The target is an immunity protein from Gammaproteobacteria, with this sequence: MIDFKAMIEKERVYDVVSFFAGCTKGIGYPQLDNFFVRYRFNVVSNGELSKVFDEMLRDGVVNFGNKMLVIKGPNWKEPKFVTEKKYGIS

The starting binder is a 125-residue nanobody (VHH): QLQLQESGPGLVKPSETLSLTCTVSGGSVDSSDYYWGWIRQPPGKGLEWIGHINFLDLTDYNPSLENRVTISVDTSKNQFSLKLSSVTAADTAVYYCARGDIDTTTITEGSFDYRGQGTLVTVSS

Residues are numbered sequentially along each chain, not by an antibody scheme. The binding effects described here, like the structures, are computed predictions, and nothing has been measured.

The site on the target has a hydrophobic patch made of the helical residues Phe4, Phe20 and Phe35 and the loop residue Ile27. Around it lie the N-terminal stretch from Met1 to Asp3, a loop carrying Cys23 and Lys25, and the helical Gln31, Asn34, Arg38 and Tyr39. The starting nanobody reaches the site with all three CDRs. Each mutant is compared with the parent sequence, the best design up to that point, and its mutations are carried forward only where stated.

## Mutant 1: Ser32Thr

Ser32 in CDR1 rests against the target's Gln31 and hydrogen bonds to Asn34. With threonine here, the modelled interface improves, and the mutant becomes the parent sequence.

Thr32 stays against Gln31 and trades the hydrogen bond for contact with target Phe35, while the binder's Thr104 slips away from target Met1. Nonpolar contact from the added methyl group probably outweighs these losses.

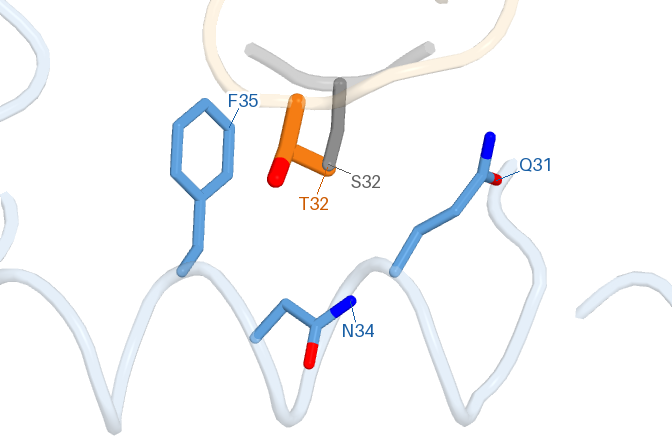
Ser32Thr beside target Gln31, Asn34 and Phe35, with the old side chain gray, the new one orange and target residues blue. Throughout, dashed lines are the polar contacts of just the one model drawn; the text counts only contacts that most of the models share.

## Mutant 2: Asn54Val and Phe55Asn

In CDR2, Asn54 only grazes target Phe4. Phe55 lies against target Ile27, Gln31 and Phe35, and its backbone hydrogen bonds to Lys25. By the model, the double mutant is far less likely to bind.

No reliable binding geometry emerges. Replacing an aromatic ring with a small amide at a hydrophobic patch is a plausible cause, though the two mutations cannot be judged separately.

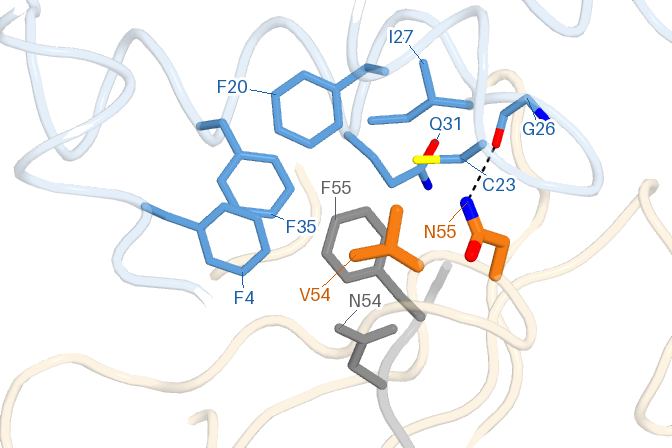
Asn54Val and Phe55Asn with target residues including Phe4, Ile27, Gln31 and Phe35.

## Mutant 3: Asp57Tyr

Asp57 in CDR2 sits against target Lys25. Tyrosine in its place is predicted to destabilize the complex severely.

The nanobody can no longer be placed with confidence. A small acid presumably suits the positively charged lysine better than a bulky, neutral ring does.

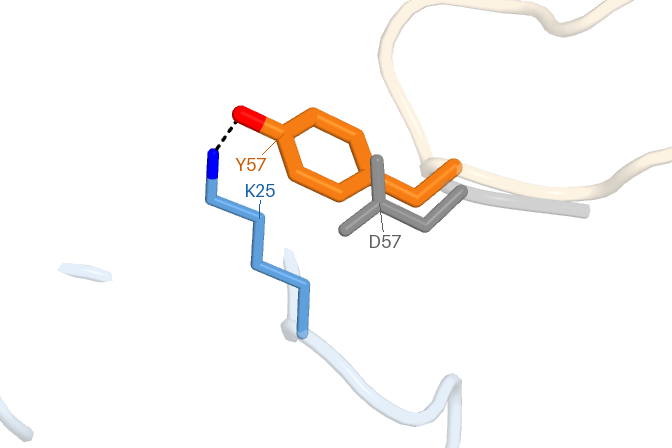
Asp57Tyr next to target Lys25.

## Mutant 4: Asp30Asn

Asp30 in CDR1 hydrogen bonds through its backbone to target Gln31. On changing it to asparagine, the modelled interface deteriorates sharply.

There is no trustworthy structure to inspect, and a backbone bond does not explain such sensitivity. Since the two residues are similar in size, charge may matter: in the starting design, Asp30 forms a salt bridge with target Lys25.

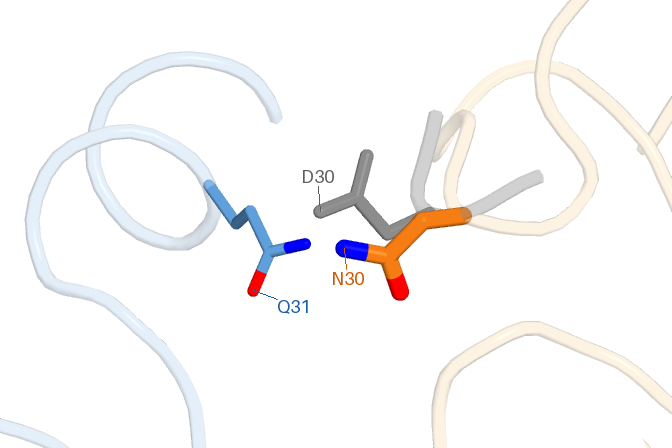
Asp30Asn next to target Gln31.

## Mutant 5: Thr32Ser and Asp101Gly

Thr32 contacts target Gln31 and Phe35, and Asp101 in CDR3 forms a salt bridge with target Arg38. Together, these mutations are predicted to destabilize the complex greatly.

The binding mode becomes uncertain. Serine gives up the methyl group, while glycine removes a charge and may loosen CDR3. Either or both could be responsible.

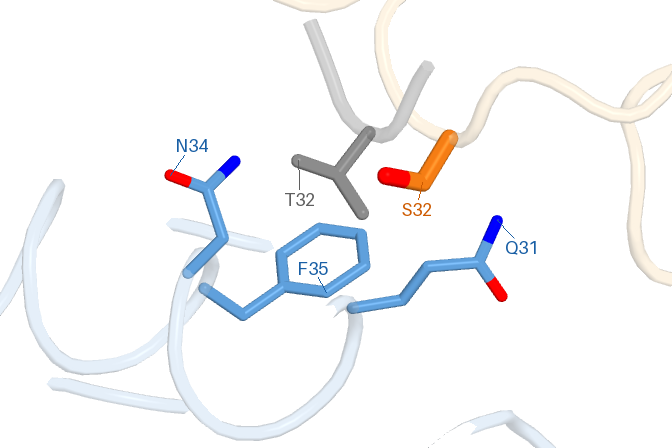
Thr32Ser with target Gln31, Asn34 and Phe35.

## Mutant 6: Leu56Val

Leu56 in CDR2 nestles among target Phe4, Phe20, Cys23 and Ile27. The valine mutant is much less likely to bind, by the model.

No dependable arrangement is found. Valine is also hydrophobic, but it is shorter and branches nearer the backbone, so it probably cannot reach as far into this cluster.

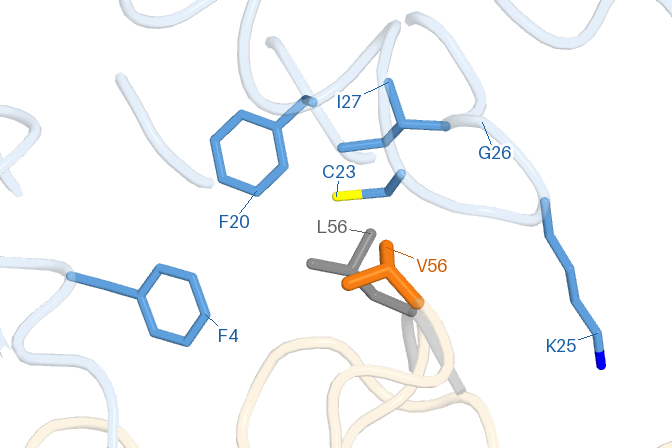
Leu56Val among target residues including Phe4, Phe20, Cys23 and Ile27.

## Mutant 7: Phe55Arg and Asp57Ser

Phe55 covers target Ile27, Gln31 and Phe35, and both its backbone and Asp57 meet target Lys25. With arginine and serine in their places, the modelled interface deteriorates badly.

The new contacts cannot be assigned reliably. The pair puts a positive charge at a nonpolar patch and removes a negative one beside a lysine, and both changes may be costly.

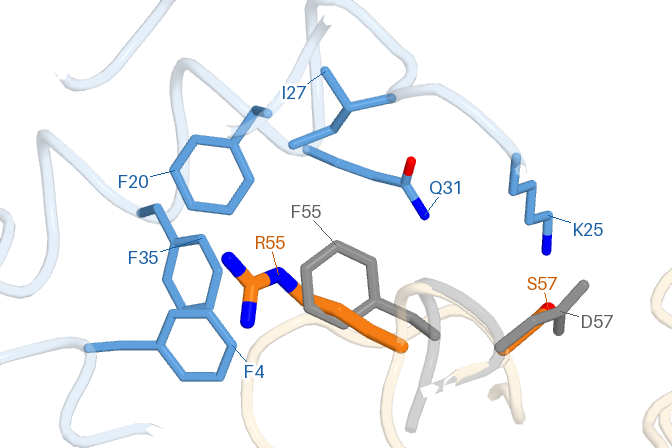
Phe55Arg and Asp57Ser overlaid on the parent's pose, with target residues including Lys25, Ile27, Gln31 and Phe35.

## Mutant 8: Asp30His and Ile102Asn

The backbone of Asp30 bonds to target Gln31, and Ile102 in CDR3 leans on target Phe4. The model makes this mutant far less likely to bind.

It has no well-defined position on the target. Asparagine is probably a poor partner for the phenylalanine ring, but mutant 4 suggests that losing Asp30 could be enough by itself.

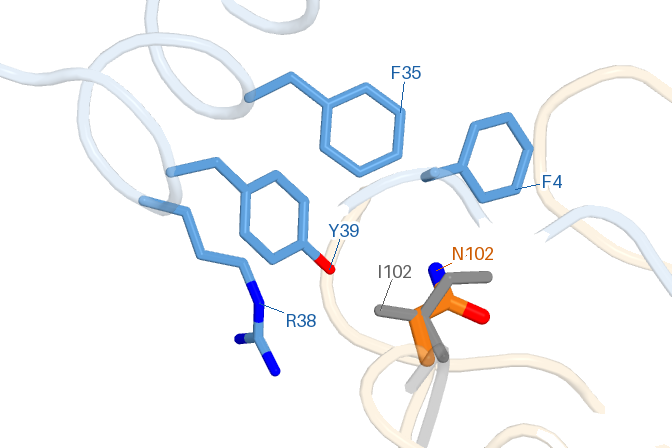
Ile102Asn overlaid on the parent's pose, with target Phe4, Phe35, Arg38 and Tyr39.

## Mutant 9: Thr32Asn

Thr32, which touches target Gln31 and Phe35, becomes asparagine. The mutation is predicted to destabilize the complex.

Asn32 keeps that packing and adds hydrogen bonds to target Asn34 and the Gln31 backbone, and the binder's Asp30 regains its salt bridge with target Lys25. These gains do not explain the result. Burying an amide beside Phe35 may cost more in lost hydration than the new bonds repay.

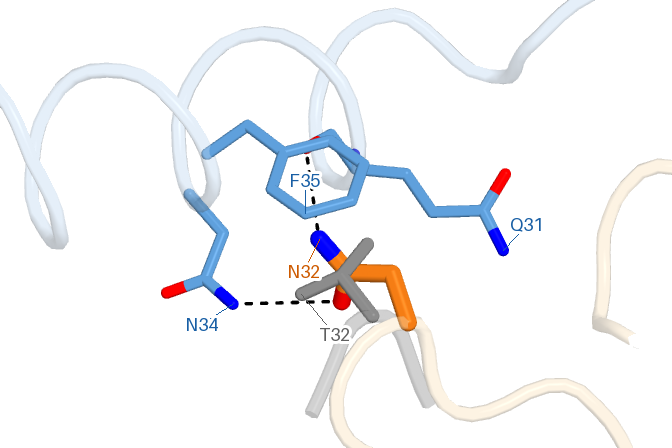
Thr32Asn beside target Gln31, Asn34 and Phe35.

## Mutant 10: Asp103Ile

Asp103 in CDR3 forms a salt bridge with target Arg38 and lies against Tyr39, to which it also hydrogen bonds. With isoleucine, the modelled interface deteriorates greatly.

No convincing complex results. The likely reason is that a hydrocarbon side chain can supply neither the charge pairing nor the hydrogen bond.

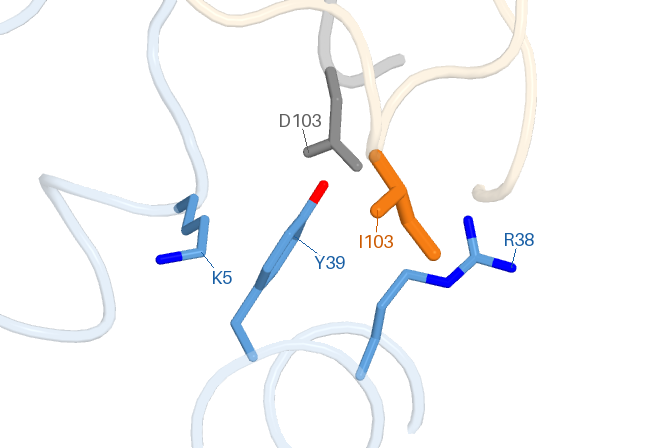
Asp103Ile with target Lys5, Arg38 and Tyr39.

## Mutant 11: Thr104Val

Thr104 in CDR3 only brushes target Met1. The valine mutant is more likely to bind, by the model, and becomes the parent sequence.

Val104 has equally little contact with Met1, but its neighbor Thr105 now settles against that residue. Exchanging a hydroxyl for a methyl preserves the branched shape and may help indirectly, by adjusting how the loop sits.

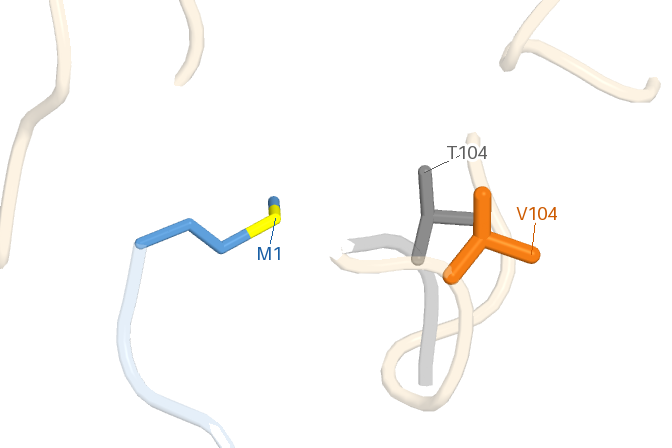
Thr104Val near target Met1.

## Mutant 12: Val104Met

Val104, just within reach of target Met1, is replaced by the longer methionine. The modelled interface deteriorates.

Met104 gains no firmer contact. The binder's Ile102 now touches target Arg38, but Thr105 loses its hold on target Met1 and Asp3. A compact, branched residue at 104 may position the loop better than a flexible one.

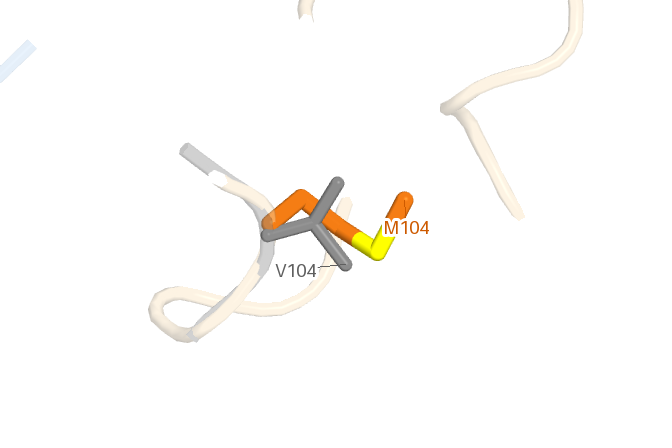
Val104Met, with no target residue close enough to be drawn.

## Mutant 13: Asn54Phe and Leu58Ile

In CDR2, Asn54 makes marginal contact with target Phe4, as Leu58 does with target Ile2. The pair of mutations is predicted to stabilize the complex, and both enter the parent sequence.

Phe54 sits against target Phe4 and Phe35, and Ile58 against Ile2. Their neighbors change partners: Phe55 leaves target Ile27 and Phe35, and Leu56 trades target Phe4 for Cys23. CDR2 seems to fit the hydrophobic surface better overall, although neither mutation can be credited alone.

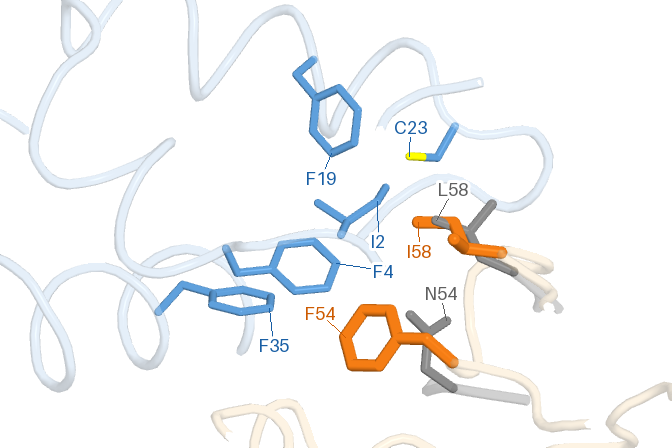
Asn54Phe and Leu58Ile with target residues including Ile2, Phe4 and Phe35.

## Mutant 14: Thr32Ser

Thr32, still against target Gln31 and Phe35, reverts to serine, this time as a single mutation. By the model, the nanobody is much less likely to bind.

Its placement is no longer reliable. As in mutant 1, the threonine methyl near Phe35 appears to matter, and the difference is larger in this background.

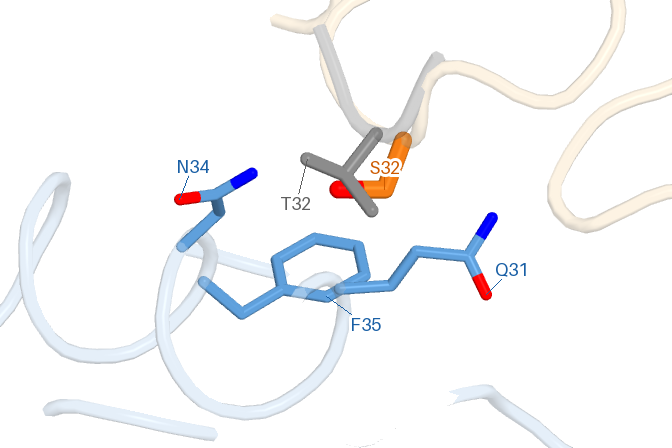
Thr32Ser overlaid on the parent's pose, with target Gln31, Asn34 and Phe35.

## Mutant 15: Asp30Leu

Asp30, whose backbone bonds to target Gln31, gives way to a nonpolar residue. Leucine is predicted to destabilize the complex strongly.

Leu30 retains the backbone hydrogen bond, so the direct contact does not account for the loss. The acid may instead contribute through longer-range attraction or by shaping CDR1.

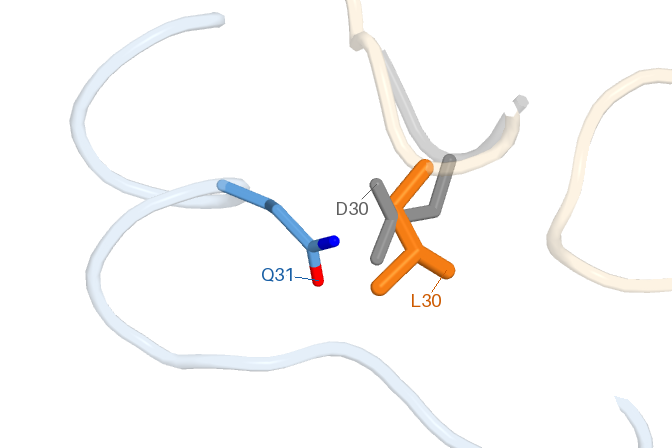
Asp30Leu beside target Gln31.

## Mutant 16: Asp101Glu

Asp101 pairs with target Arg38, and glutamate carries the same charge on a longer side chain. The modelled interface deteriorates severely.

No clear bound orientation remains. Charge alone seems insufficient, perhaps because the extra methylene misplaces the carboxylate or disturbs CDR3.

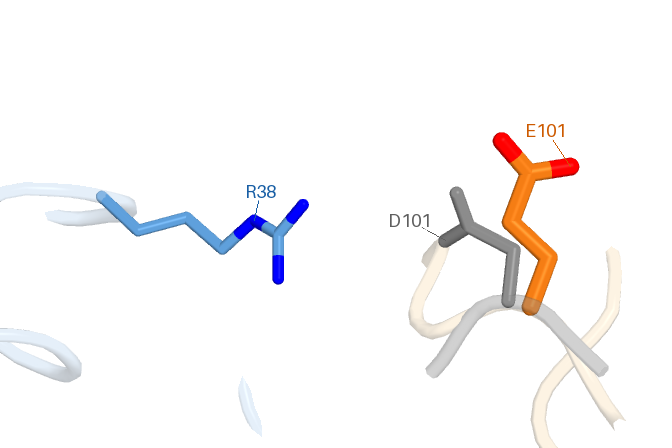
Asp101Glu beside target Arg38.

## Mutant 17: Asp30Glu

The same lengthening is applied to Asp30, with its backbone bond to target Gln31. This mutant is far less likely to bind, by the model.

Glu30 makes no persistent contact with the target. In CDR2, Leu56 loses target Cys23, and Asp57 loses the salt bridge it makes to target Lys25 in the parent. Taken with the asparagine and leucine mutants, this suggests that position 30 needs both a negative charge and a short reach.

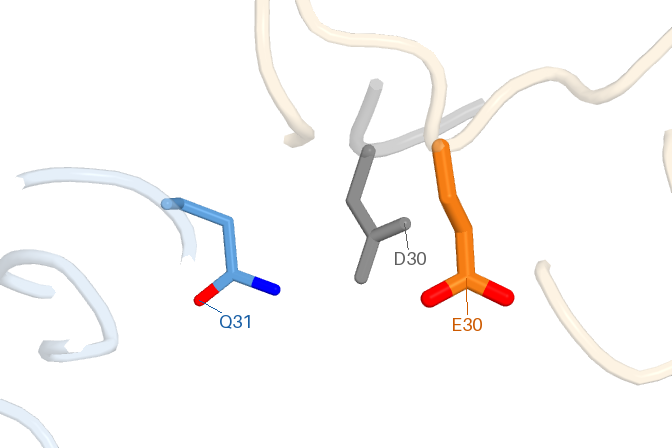
Asp30Glu with target Gln31.

## Mutant 18: Thr32Phe and Ile102Asp

Thr32 lies against target Gln31 and Phe35, and Ile102 against target Phe4 and Arg38. The combination is predicted to destabilize the complex greatly.

The structure is too uncertain to show new contacts. Phenylalanine may be too large for position 32, and aspartate would bring a charge up to the Phe4 ring, but their separate effects are unknown.

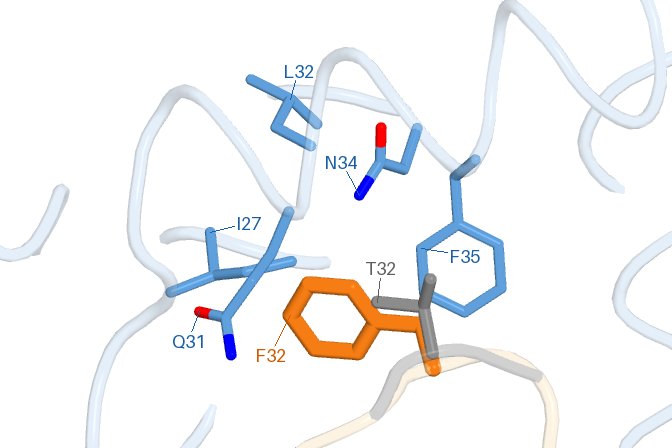
Thr32Phe overlaid on the parent's pose, with target residues including Gln31, Asn34 and Phe35.

## The final design

The best design is mutant 13, with this sequence: QLQLQESGPGLVKPSETLSLTCTVSGGSVDSTDYYWGWIRQPPGKGLEWIGHIFFLDITDYNPSLENRVTISVDTSKNQFSLKLSSVTAADTAVYYCARGDIDVTTITEGSFDYRGQGTLVTVSS

It carries Ser32Thr, Asn54Phe, Leu58Ile and Thr104Val. By the model, it is far more likely to bind than the starting nanobody, though confidence in its predicted interface is only moderate.

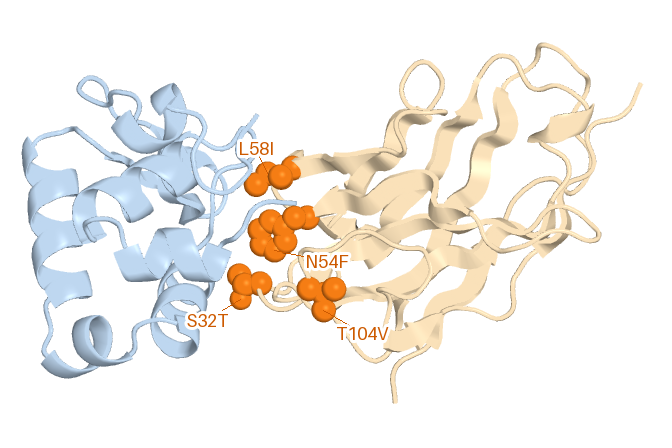
The final complex, with the target pale blue, the binder pale orange and side chains that differ from the start as orange spheres.

## What this target wants from a binder

The predictions favor a hydrophobic CDR2 over the target's nonpolar patch: Phe54 against target Phe4 and Phe35, Leu56 reaching target Phe20, Cys23 and Ile27, and Ile58 on target Ile2. Phe55 rests on target Gln31, although it is never mutated alone. Small, branched residues do best at two other binder positions, with threonine preferred at 32 and valine at 104.

Around this core, the predictions favor aspartates. The binder's Asp33, Asp101 and Asp103 pair with target Arg38, and Asp103 also bonds to target Tyr39; the need for Asp33 is untested. Asp57 pairs with target Lys25, and Asp30 is preferred over every replacement tried, even though its final contact runs through the backbone.

The changes to avoid are removing the tested acids, shortening Leu56, putting serine or asparagine at 32 or methionine at 104, and probably placing polar or charged residues at 55 or 102. Conservative swaps deserve caution too, since glutamate at either 30 or 101 sharply lowers predicted binding.